# Substitutions in a nanobody against a Kitasatospora repeat protein

The target is a TIGR01451 family repeat protein from Kitasatospora, possibly just one domain of it.

Target sequence: MRRRLGPLSRAGTCAAICALATGTTLLGSGPALGEPAPAGHRAAAAAEVHSDLRVIEAEIDPVQPGGTTTLRAVISNDGPGETDAGFAVTVRLPEGATAVGPFFPDNCHPDTEADDLLCHFDTGLPVLRSASVEVPVRVEAGLHPGDQLEDGLVTVYDPDQPEITHSRPFAIDIV

Starting nanobody, numbered sequentially along the chain: QVQLQESGGGLVQAGGSLRLSCAASGNTFSYYPMGWYRQAPGKEREFVAAIIRPTVTKYADSVKGRFTISRDNAKNTVYLQMNSLKPEDTAVYYCASNLREYWGQGTQVTVSS

The predicted pose of the binder on its target:
């Protein structure tokens, strides 16, 4: 594929950036191709550059009782680190709404234990780039114009560093 | 608007246990990722534990195996069970919702030797 190197290489140790007030949590490695310094030997514990995944948009058009509409969410990475291994987005729908297919991305599946829809992106998100999630939704027919289904939530997180996470609420207006 | 209130801090002997609670009020932010941070005097606030989903948790290396984060969504409450406490665990512990967007006021934990 057309992967360009340069600043997108997680090759270097970003030790100088660890002085930024970003957390000192365990960071994923971002070493040069092949041979990072062994983490067990020494101060590879300096905090590395972190991604900053955000849900910058979670919008859904008003819908009539029993109708369908689509939740559209947008994820960005404010950086300064990239996400190379992919990331996860979850969508929790309000009571009274049900996810219906097809989803974007294709890798979205209901998760009964968490009571949400779990979507995986298999490629990372470069700094200052965005990704979209689209979830078609049907609302119950017994609703009334003027009702608002509250407590929808879109969450993004890095599976390798799940403390890198952000959520944005949404509601569905019934017209 | 989310309001977070920690409780359960106090004075404990080294080797002892405490259970911190963080009650969330306001609308329905009980499904947000939740976490615990701590700050010792003269030090920066540091990450302790987070729970993003029922099966997705993370711990700082310094507390792994001793602390357990859990949540009860019906009660809008997050817990931090702290076992085998050490003097180095002495700090003000803060609950955070949406990881660093909403903070509680903190609860003091003091571990004496």
């Amino acid at each position: 594929m057309r992967r360009r190197l340069g600043p997108l290489s997680r090759a270097g140790t970003c030790a100088a950036i660890c002085a930024l007030a970003t957390g000192t949590t365990l960071l994923g490695s971002g070493p040069a191709l092949g041979e990072p310094a062994p983490a067990g030997h020494r101060a590879a514990a300096a905090a590395e550059v972190h991604s900053d995944l955000r849900v910058i948009e979670a919008e859904i058009d008003p819908v009539q009782p029993g109708g369908t509409t689509t939740l559209r969410a947008v994820i960005s990475n404010d950086g300064p680190g990239e996400t190379d291994a992919g990331f996860a987005v979850t969508v929790r729908l309000p009571e009274g709404a049900t996810a219906v297919g097809p989803f974007f991305p294709d890798n979205c599946h209901p998760d009964t234990e968490a009571d949400d829809l779990l979507c995986h992106f298999d490629t990372g998100l470069p700094v200052l780039r965005s990704a979209s999630v689209e979830v078609p939704v049907r609302v119950e027919a017994g609703l009334h114009p003027g009702d608002q289904l509250e407590d929808g939530l879109v969450t993004v997180y890095d599976p390798d560093q799940p403390e890198i996470t952000h959520s944005r609420p949404f509601a569905i207006d019934i017209v | 608007q989310v309001q977070l209130q920690e409780s359960g801090g106090g004075l404990v002997q080294a080797g002892g246990s405490l259970r911190l609670s963080c009650a969330a009020s306001g609308n329905t932010f009980s499904y947000y990722p939740m976490g615990w941070y701590r700050q010792a005097p003269g030090k920066e606030r540091e990450f302790v534990a987070a729970i993003i989903r029922p099966t997705v948790t993370k711990y700082a290396d310094s507390v792994k195996g001793r602390f357990t984060i859990s949540r009860d969504n019906a009660k809008n409450t997050v817990y931090l069970q702290m076992n085998s406490l050490k003097p180095e665990d002495t700090a003000v512990y803060y609950c955070a919702s949406n990881l660093r967007e909403y903070w509680g006021q903190g609860t003091q934990v003091t571990v004496s030797s």

Nothing here is measured in the lab: structures and outcomes alike are computer predictions.

1. E101P, in CDR3, is predicted to impair binding, so the starting design remains the running best. The binder's Glu101 forms a salt bridge with target Arg54 and a hydrogen bond with target His166, and proline can make neither. The pose shifts, and the binder's Asn98 also lets go of target Ser167.

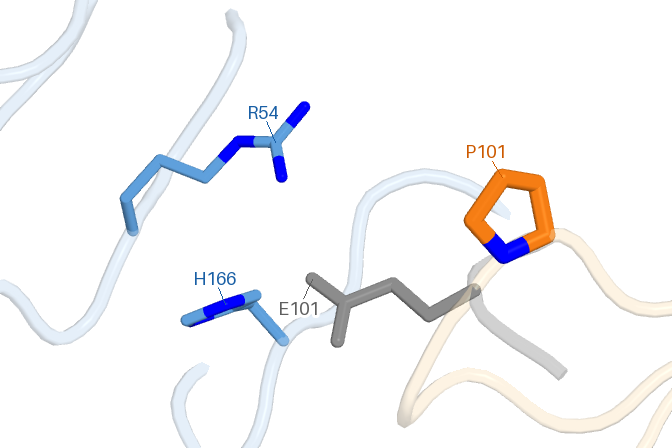
E101P near target Arg54 and His166, with the old side chain gray, the new one orange and target residues blue. In every panel, a dashed line is a polar contact in that particular model; the discussion ignores those that don't recur across predictions.

2. With L99G the modelled interaction gets stronger, and this becomes the running best. The binder's Leu99 lies against target Glu163 and Thr165, whereas glycine only grazes them. Lost contact does not itself explain a gain, but a bulky hydrophobic group may sit poorly on this polar stretch.

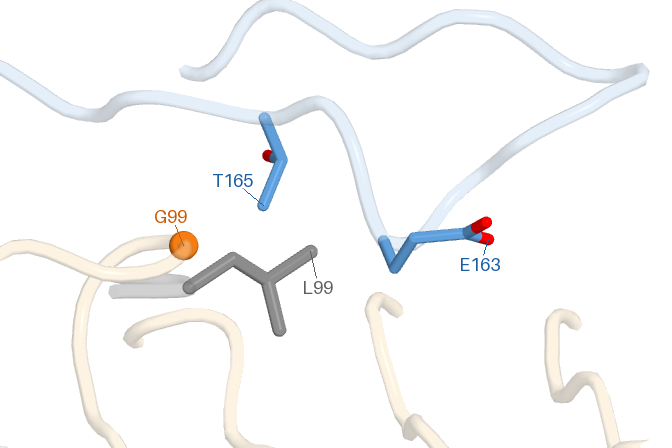
L99G near target Glu163 and Thr165, with the old binder laid onto the new pose.

3. I52T, in CDR2, scores far below the running best and is dropped. The binder's Ile52 rests against target Tyr157, Pro162 and Thr165. Threonine keeps Tyr157 and hydrogen-bonds to the Pro162 backbone, but gives up the other packing, while binder Tyr32 loses target Ser167. In this background the new bond apparently does not cover the cost.

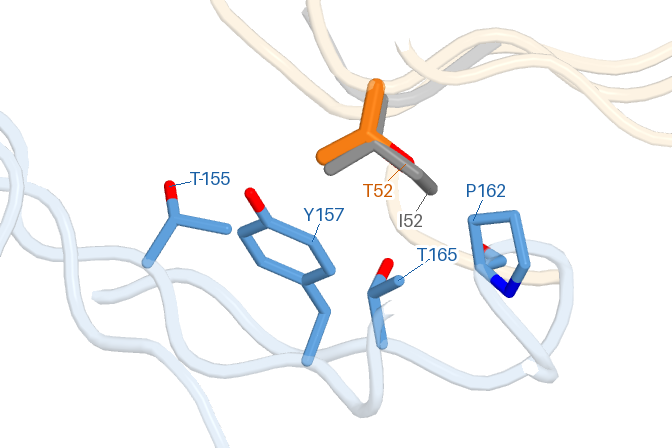
I52T with target Thr155, Tyr157, Pro162 and Thr165.

4. T55N and N98D together are predicted to improve binding, and both are carried forward. The binder's Asp98 retains the contacts of asparagine with target His166 and Ser167 and adds hydrogen bonds to Thr165 and Ser167, whose hydroxyls suit a carboxylate. The backbone of binder Gly99 now bonds to Thr165 too. Binder Asn55 has less contact with target Glu113 than threonine does, and neighbouring Pro54 takes that contact up. The added bonds are a plausible cause, but neither substitution is tested alone.

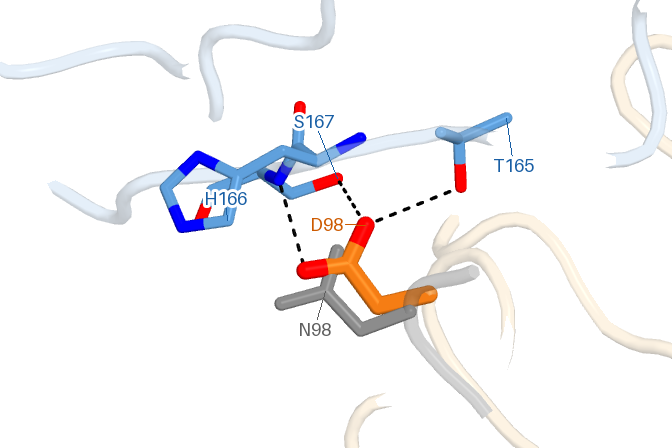
N98D with target Thr165, His166 and Ser167.

5. For R53K with G99S, the predicted effect is strongly negative, and neither is kept. The binder's Arg53 forms salt bridges with target Asp111 and Asp116 while lying against Thr90, Leu118 and Tyr157. Lysine preserves the bridges but trades that packing for Ala114. Binder Ser99 bonds to the backbone of target Thr165, replacing the bond made through the glycine's own backbone. The pose shifts, and the loss cannot be assigned to either change.

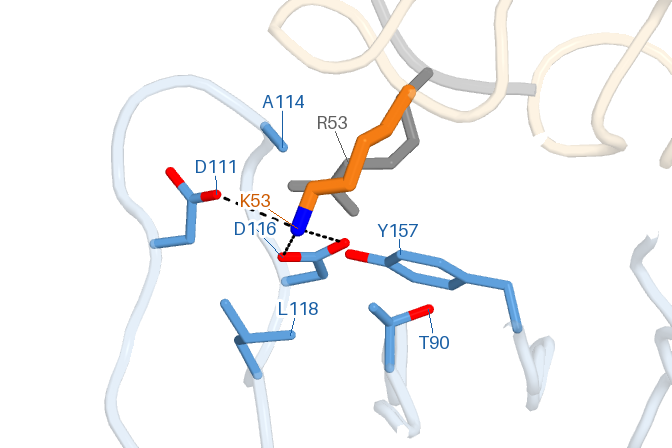
R53K with target Asp111, Asp116, Thr90, Ala114, Leu118 and Tyr157.

6. N55L makes the modelled interaction much weaker, so asparagine stays. The binder's Leu55 presses against target Glu113, but Pro54 loses that same glutamate and binder Val56 loses target Pro162. A larger, nonpolar side chain beside this acidic loop may push CDR2 out of place.

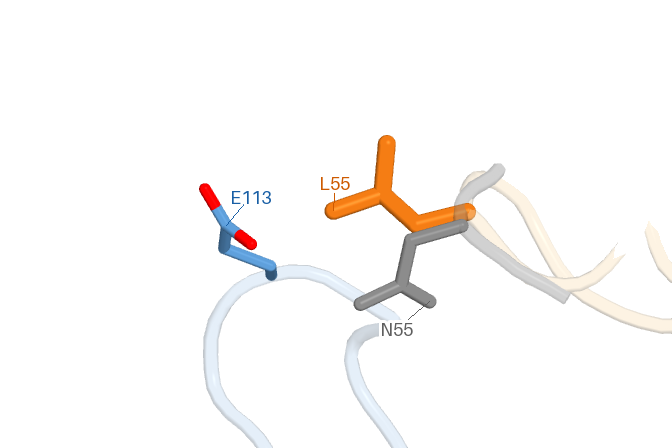
N55L beside target Glu113, with the old binder laid onto the new pose.

7. The combination of I52T, G99S and R100G scores above the running best and replaces it. This time the binder's Thr52 stays against target Pro162 as well as Tyr157, while also bonding to the Pro162 backbone. Binder Ser99 bonds to the backbone of target Thr165, and position 100 makes no lasting contact as either arginine or glycine. Binder Glu101 loses its salt bridge with target Arg54 as the pose shifts. I52T and G99S each appeared in an earlier losing step, so context evidently matters. Gly100 may let CDR3 settle differently, though nothing isolates its contribution.

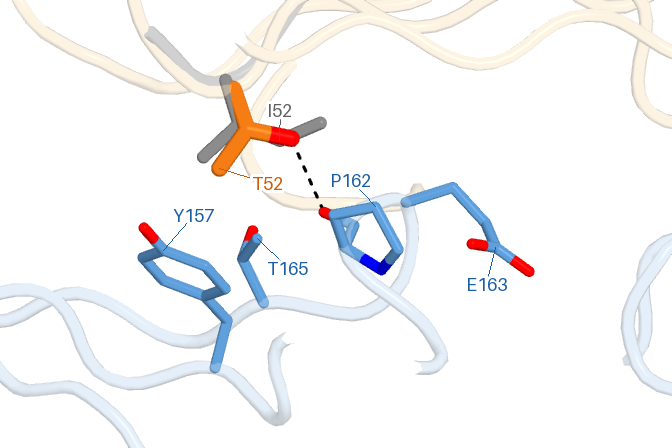
I52T with target Tyr157, Pro162, Glu163 and Thr165, with the old binder laid onto the new pose.

8. D98H with G100V is predicted to impair binding severely and is discarded. The complex can no longer be modelled reliably, so the new contacts are unknown. Histidine removes the binder's Asp98 carboxylate from target Thr165 and Ser167, and valine restricts the backbone at position 100. Either could be responsible.

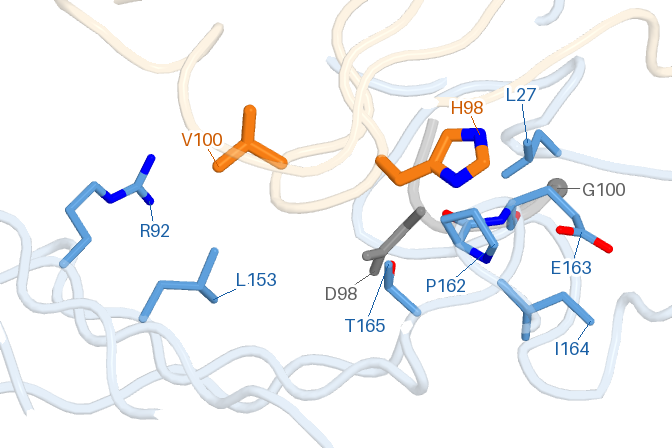
D98H and G100V, with target residues including Pro162, Glu163, Ile164 and Thr165.

9. R53K with T57I leaves predicted binding about level, and the running best stands. The binder's Lys53 again keeps the salt bridges to target Asp111 and Asp116 and exchanges the arginine's packing for Ala114. Binder position 57 has no persistent contact before or after. This suggests that positive charge at 53 can suffice here, and warns against blaming lysine alone for step 5.

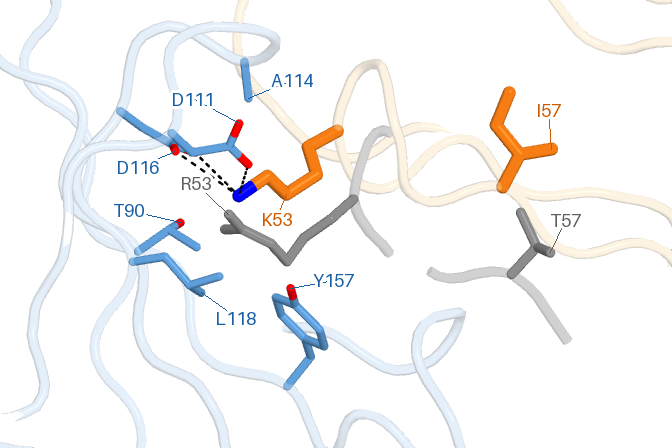
R53K with T57I, shown with target residues including Asp111, Ala114, Asp116 and Tyr157.

10. Y32R plus S99L scores far below the running best and is set aside. No dependable placement of the binder emerges. The pair removes the binder's Tyr32 ring from target Met1, Leu153 and Ser167, and restores the leucine whose removal helped in step 2. Both changes could contribute.

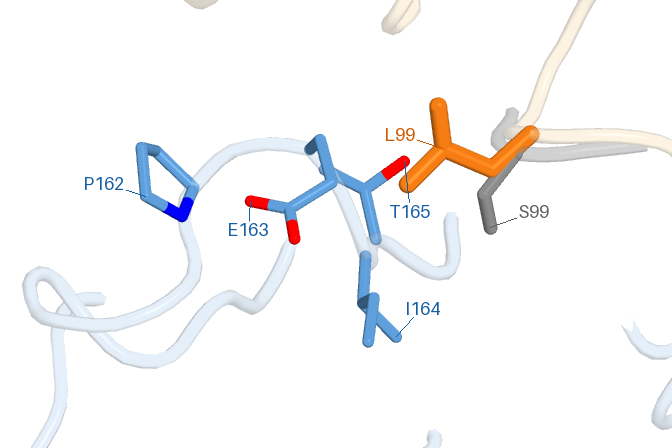
S99L near target Pro162, Glu163, Ile164 and Thr165, with the variant laid onto the earlier design's pose.

11. Y32N alone has a strongly negative predicted effect, and tyrosine is retained. Although the resulting pose is too uncertain to read, this step isolates the binder's position 32 in CDR1. A short amide probably cannot replace an aromatic ring across the hydrophobic side chains of target Met1 and Leu153.

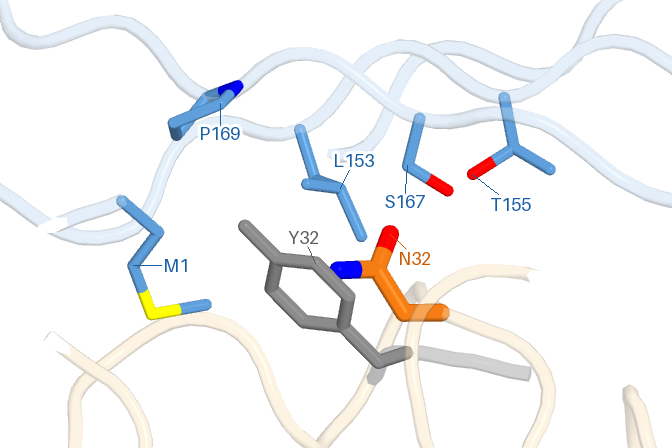
Y32N near target Met1, Leu153 and Ser167, with the variant laid onto the earlier design's pose.

12. With Y31E, R53N and Y102T, the modelled interaction gets far weaker, and none is adopted. The binder's position becomes uncertain. In the running best, its Tyr31 lies along target Arg92 and hydrogen-bonds to it, while its Tyr102 only brushes target Met1. Glutamate might in principle pair with Arg92, but the binder simultaneously loses its charge facing target Asp111 and Asp116, so the effects cannot be separated.

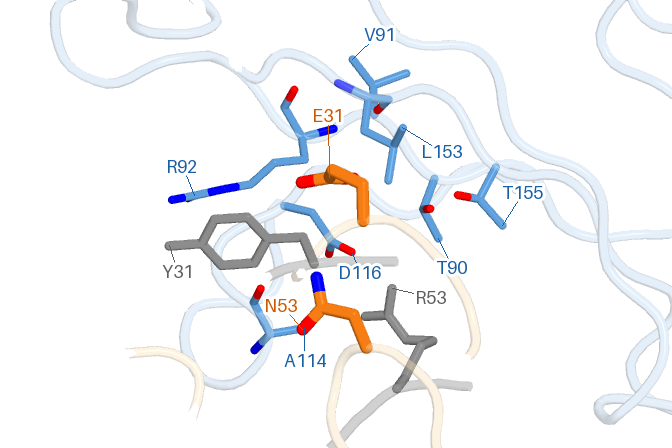
R53N and Y31E near target Thr90, Arg92 and Asp116, with the variant laid onto the earlier design's pose.

13. R53G is predicted to impair binding greatly and is rejected. No trustworthy pose remains. Glycine strips the binder of the side chain that reaches target Asp111 and Asp116 and covers Thr90, Leu118 and Tyr157, and it may also loosen CDR2.

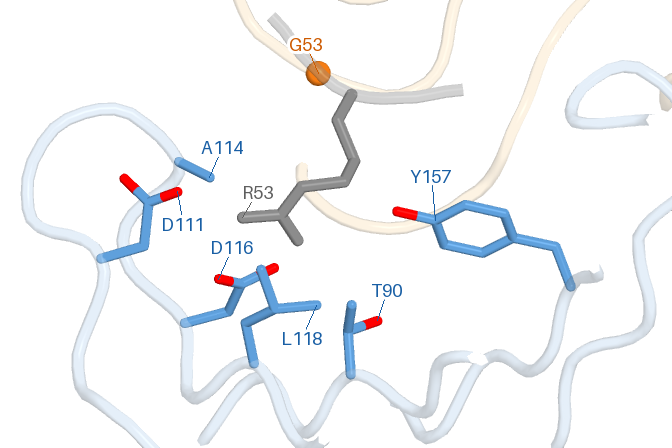
R53G near target Asp111, Asp116, Leu118 and Tyr157, with the variant laid onto the earlier design's pose.

14. P54N with N55D falls far below the running best in the prediction and goes no further. The docking is again unreliable. Before the change, the binder's Pro54 sits against target Glu113 and Ala114, and its Asn55 now hydrogen-bonds to Glu113. Aspartate could repel that glutamate, and losing proline could relax the turn, but the two are not distinguished.

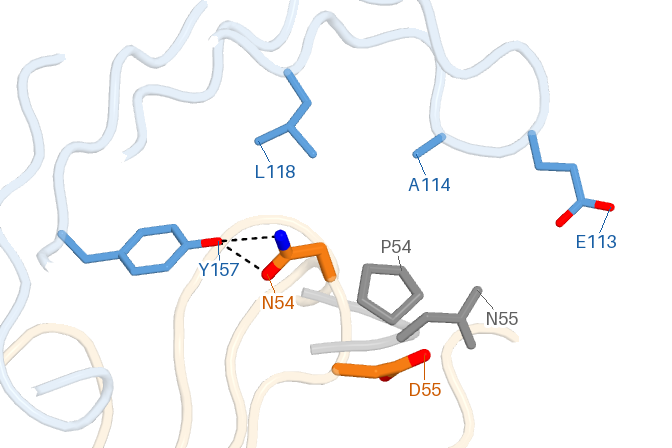
P54N and N55D with target Glu113, Ala114, Leu118 and Tyr157.

15. R53A makes the modelled interaction much weaker, and arginine stays. As with glycine, the complex has no well-defined arrangement, which argues against backbone flexibility as the sole cause in step 13. Given that lysine is tolerated in step 9, the binder probably needs a long, positive side chain to reach target Asp111 and Asp116.

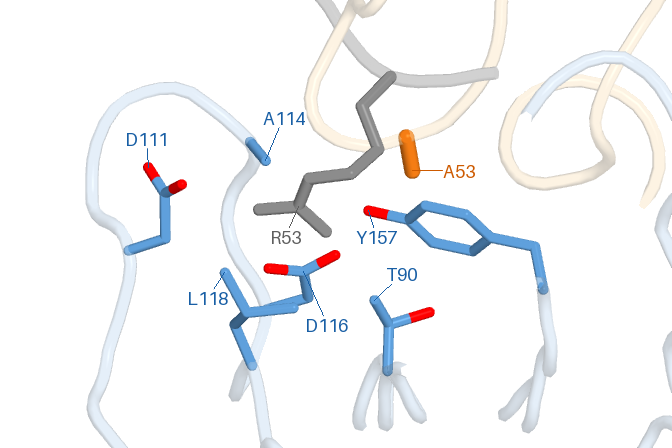
R53A near target Asp111, Asp116, Leu118 and Tyr157, with the variant laid onto the earlier design's pose.

16. For A50R, the predicted effect is sharply negative, so the running best is unchanged. The binder's Ala50 sits against target Glu163, where arginine might seem a natural partner, yet no credible pose results. Binder Phe47 and Lys58 already contact that glutamate, the latter through a salt bridge, so there may be no room for a long side chain.

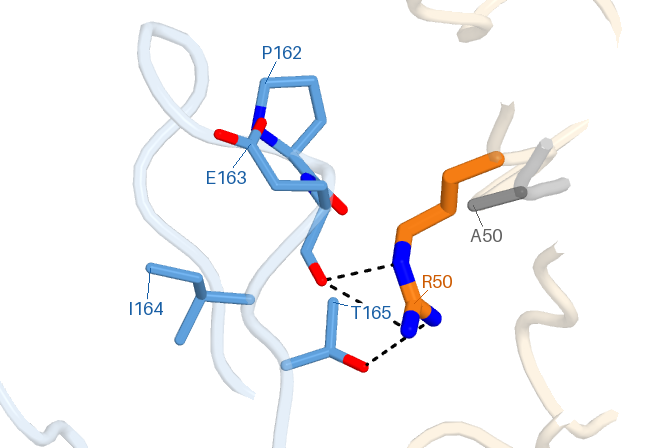
A50R with target Pro162, Glu163, Ile164 and Thr165.

17. Y32R with E101F scores far below the running best and is not kept. The binder docks differently. Its Arg32 leaves the tyrosine's site for a salt bridge with target Asp116 and contact with Leu118. Its Phe101, replacing a glutamate that by now has no stable partner, lies across target Thr90, Arg92, Leu153 and Thr155. These reasonable-looking contacts apparently do not compensate for losing the original arrangement.

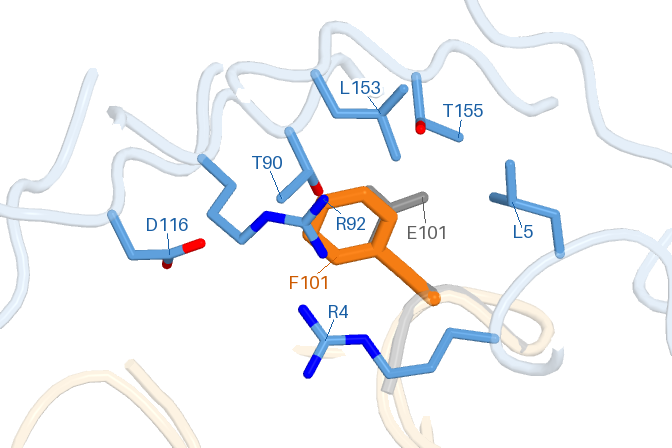
E101F with target residues including Thr90, Arg92, Leu153 and Thr155, with the old binder laid onto the new pose.

18. N27Q, Y32H and R53K together are predicted to impair binding heavily, and all are dropped. In another altered pose, the binder's Gln27 bonds to target Arg92, whereas asparagine only skims Glu150 and Asp151. Binder His32 bonds to target Asp116, and binder Lys53 loses both salt bridges, keeping only faint contact with target Leu118. The result fits a need for Tyr32, though three simultaneous changes cannot establish it.

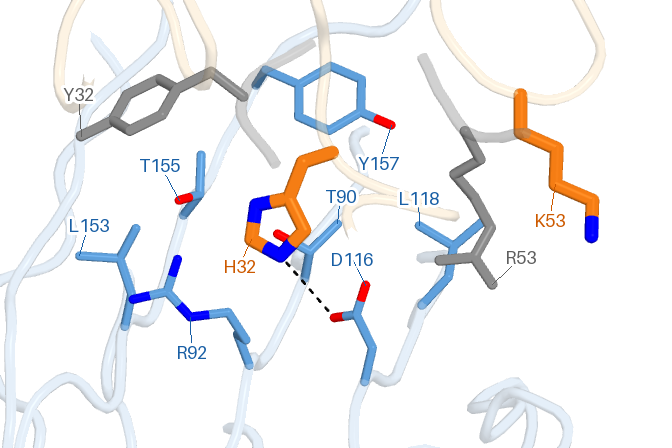
R53K and Y32H with target residues including Arg92, Asp116, Leu118 and Leu153.

The best design overall comes from step 7. It differs from the start by I52T, T55N, N98D, L99S and R100G, scores far above it, and has a confidently predicted interface.

Final sequence: QVQLQESGGGLVQAGGSLRLSCAASGNTFSYYPMGWYRQAPGKEREFVAAITRPNVTKYADSVKGRFTISRDNAKNTVYLQMNSLKPEDTAVYYCASDSGEYWGQGTQVTVSS

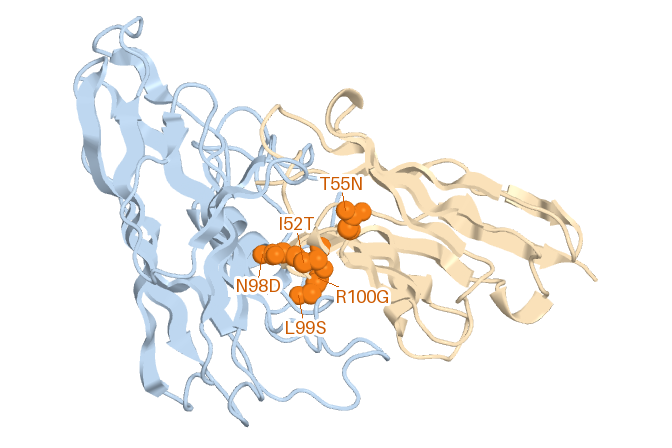
The whole final complex, with the target pale blue, the binder pale orange and side chains that differ from the start as orange spheres.

Against this target, the predictions favor a long, positive side chain at binder position 53 for target Asp111 and Asp116, with arginine also covering Thr90, Leu118 and Tyr157. They favor tyrosine at binder position 32, against target Met1, Leu153 and Ser167. Binder Tyr31 at target Arg92, and Phe47 and Lys58 at target Glu163, are present in both the starting and final interfaces, though their importance is not isolated.

Along the target's stretch from Pro162 to Ser167, the predictions favor compact binder residues: alanine at 50, aspartate at 98 for hydrogen bonds, and glycine or serine at 99. Thr52, Ser99 and Gly100 are supported only as a set. Beside target Glu113, the preferred binder pair is Pro54 and Asn55. The changes to avoid are a short, uncharged residue at 53, loss of Tyr32, arginine at 50, leucine at 55 or 99, and, at least in the starting design, proline at 101.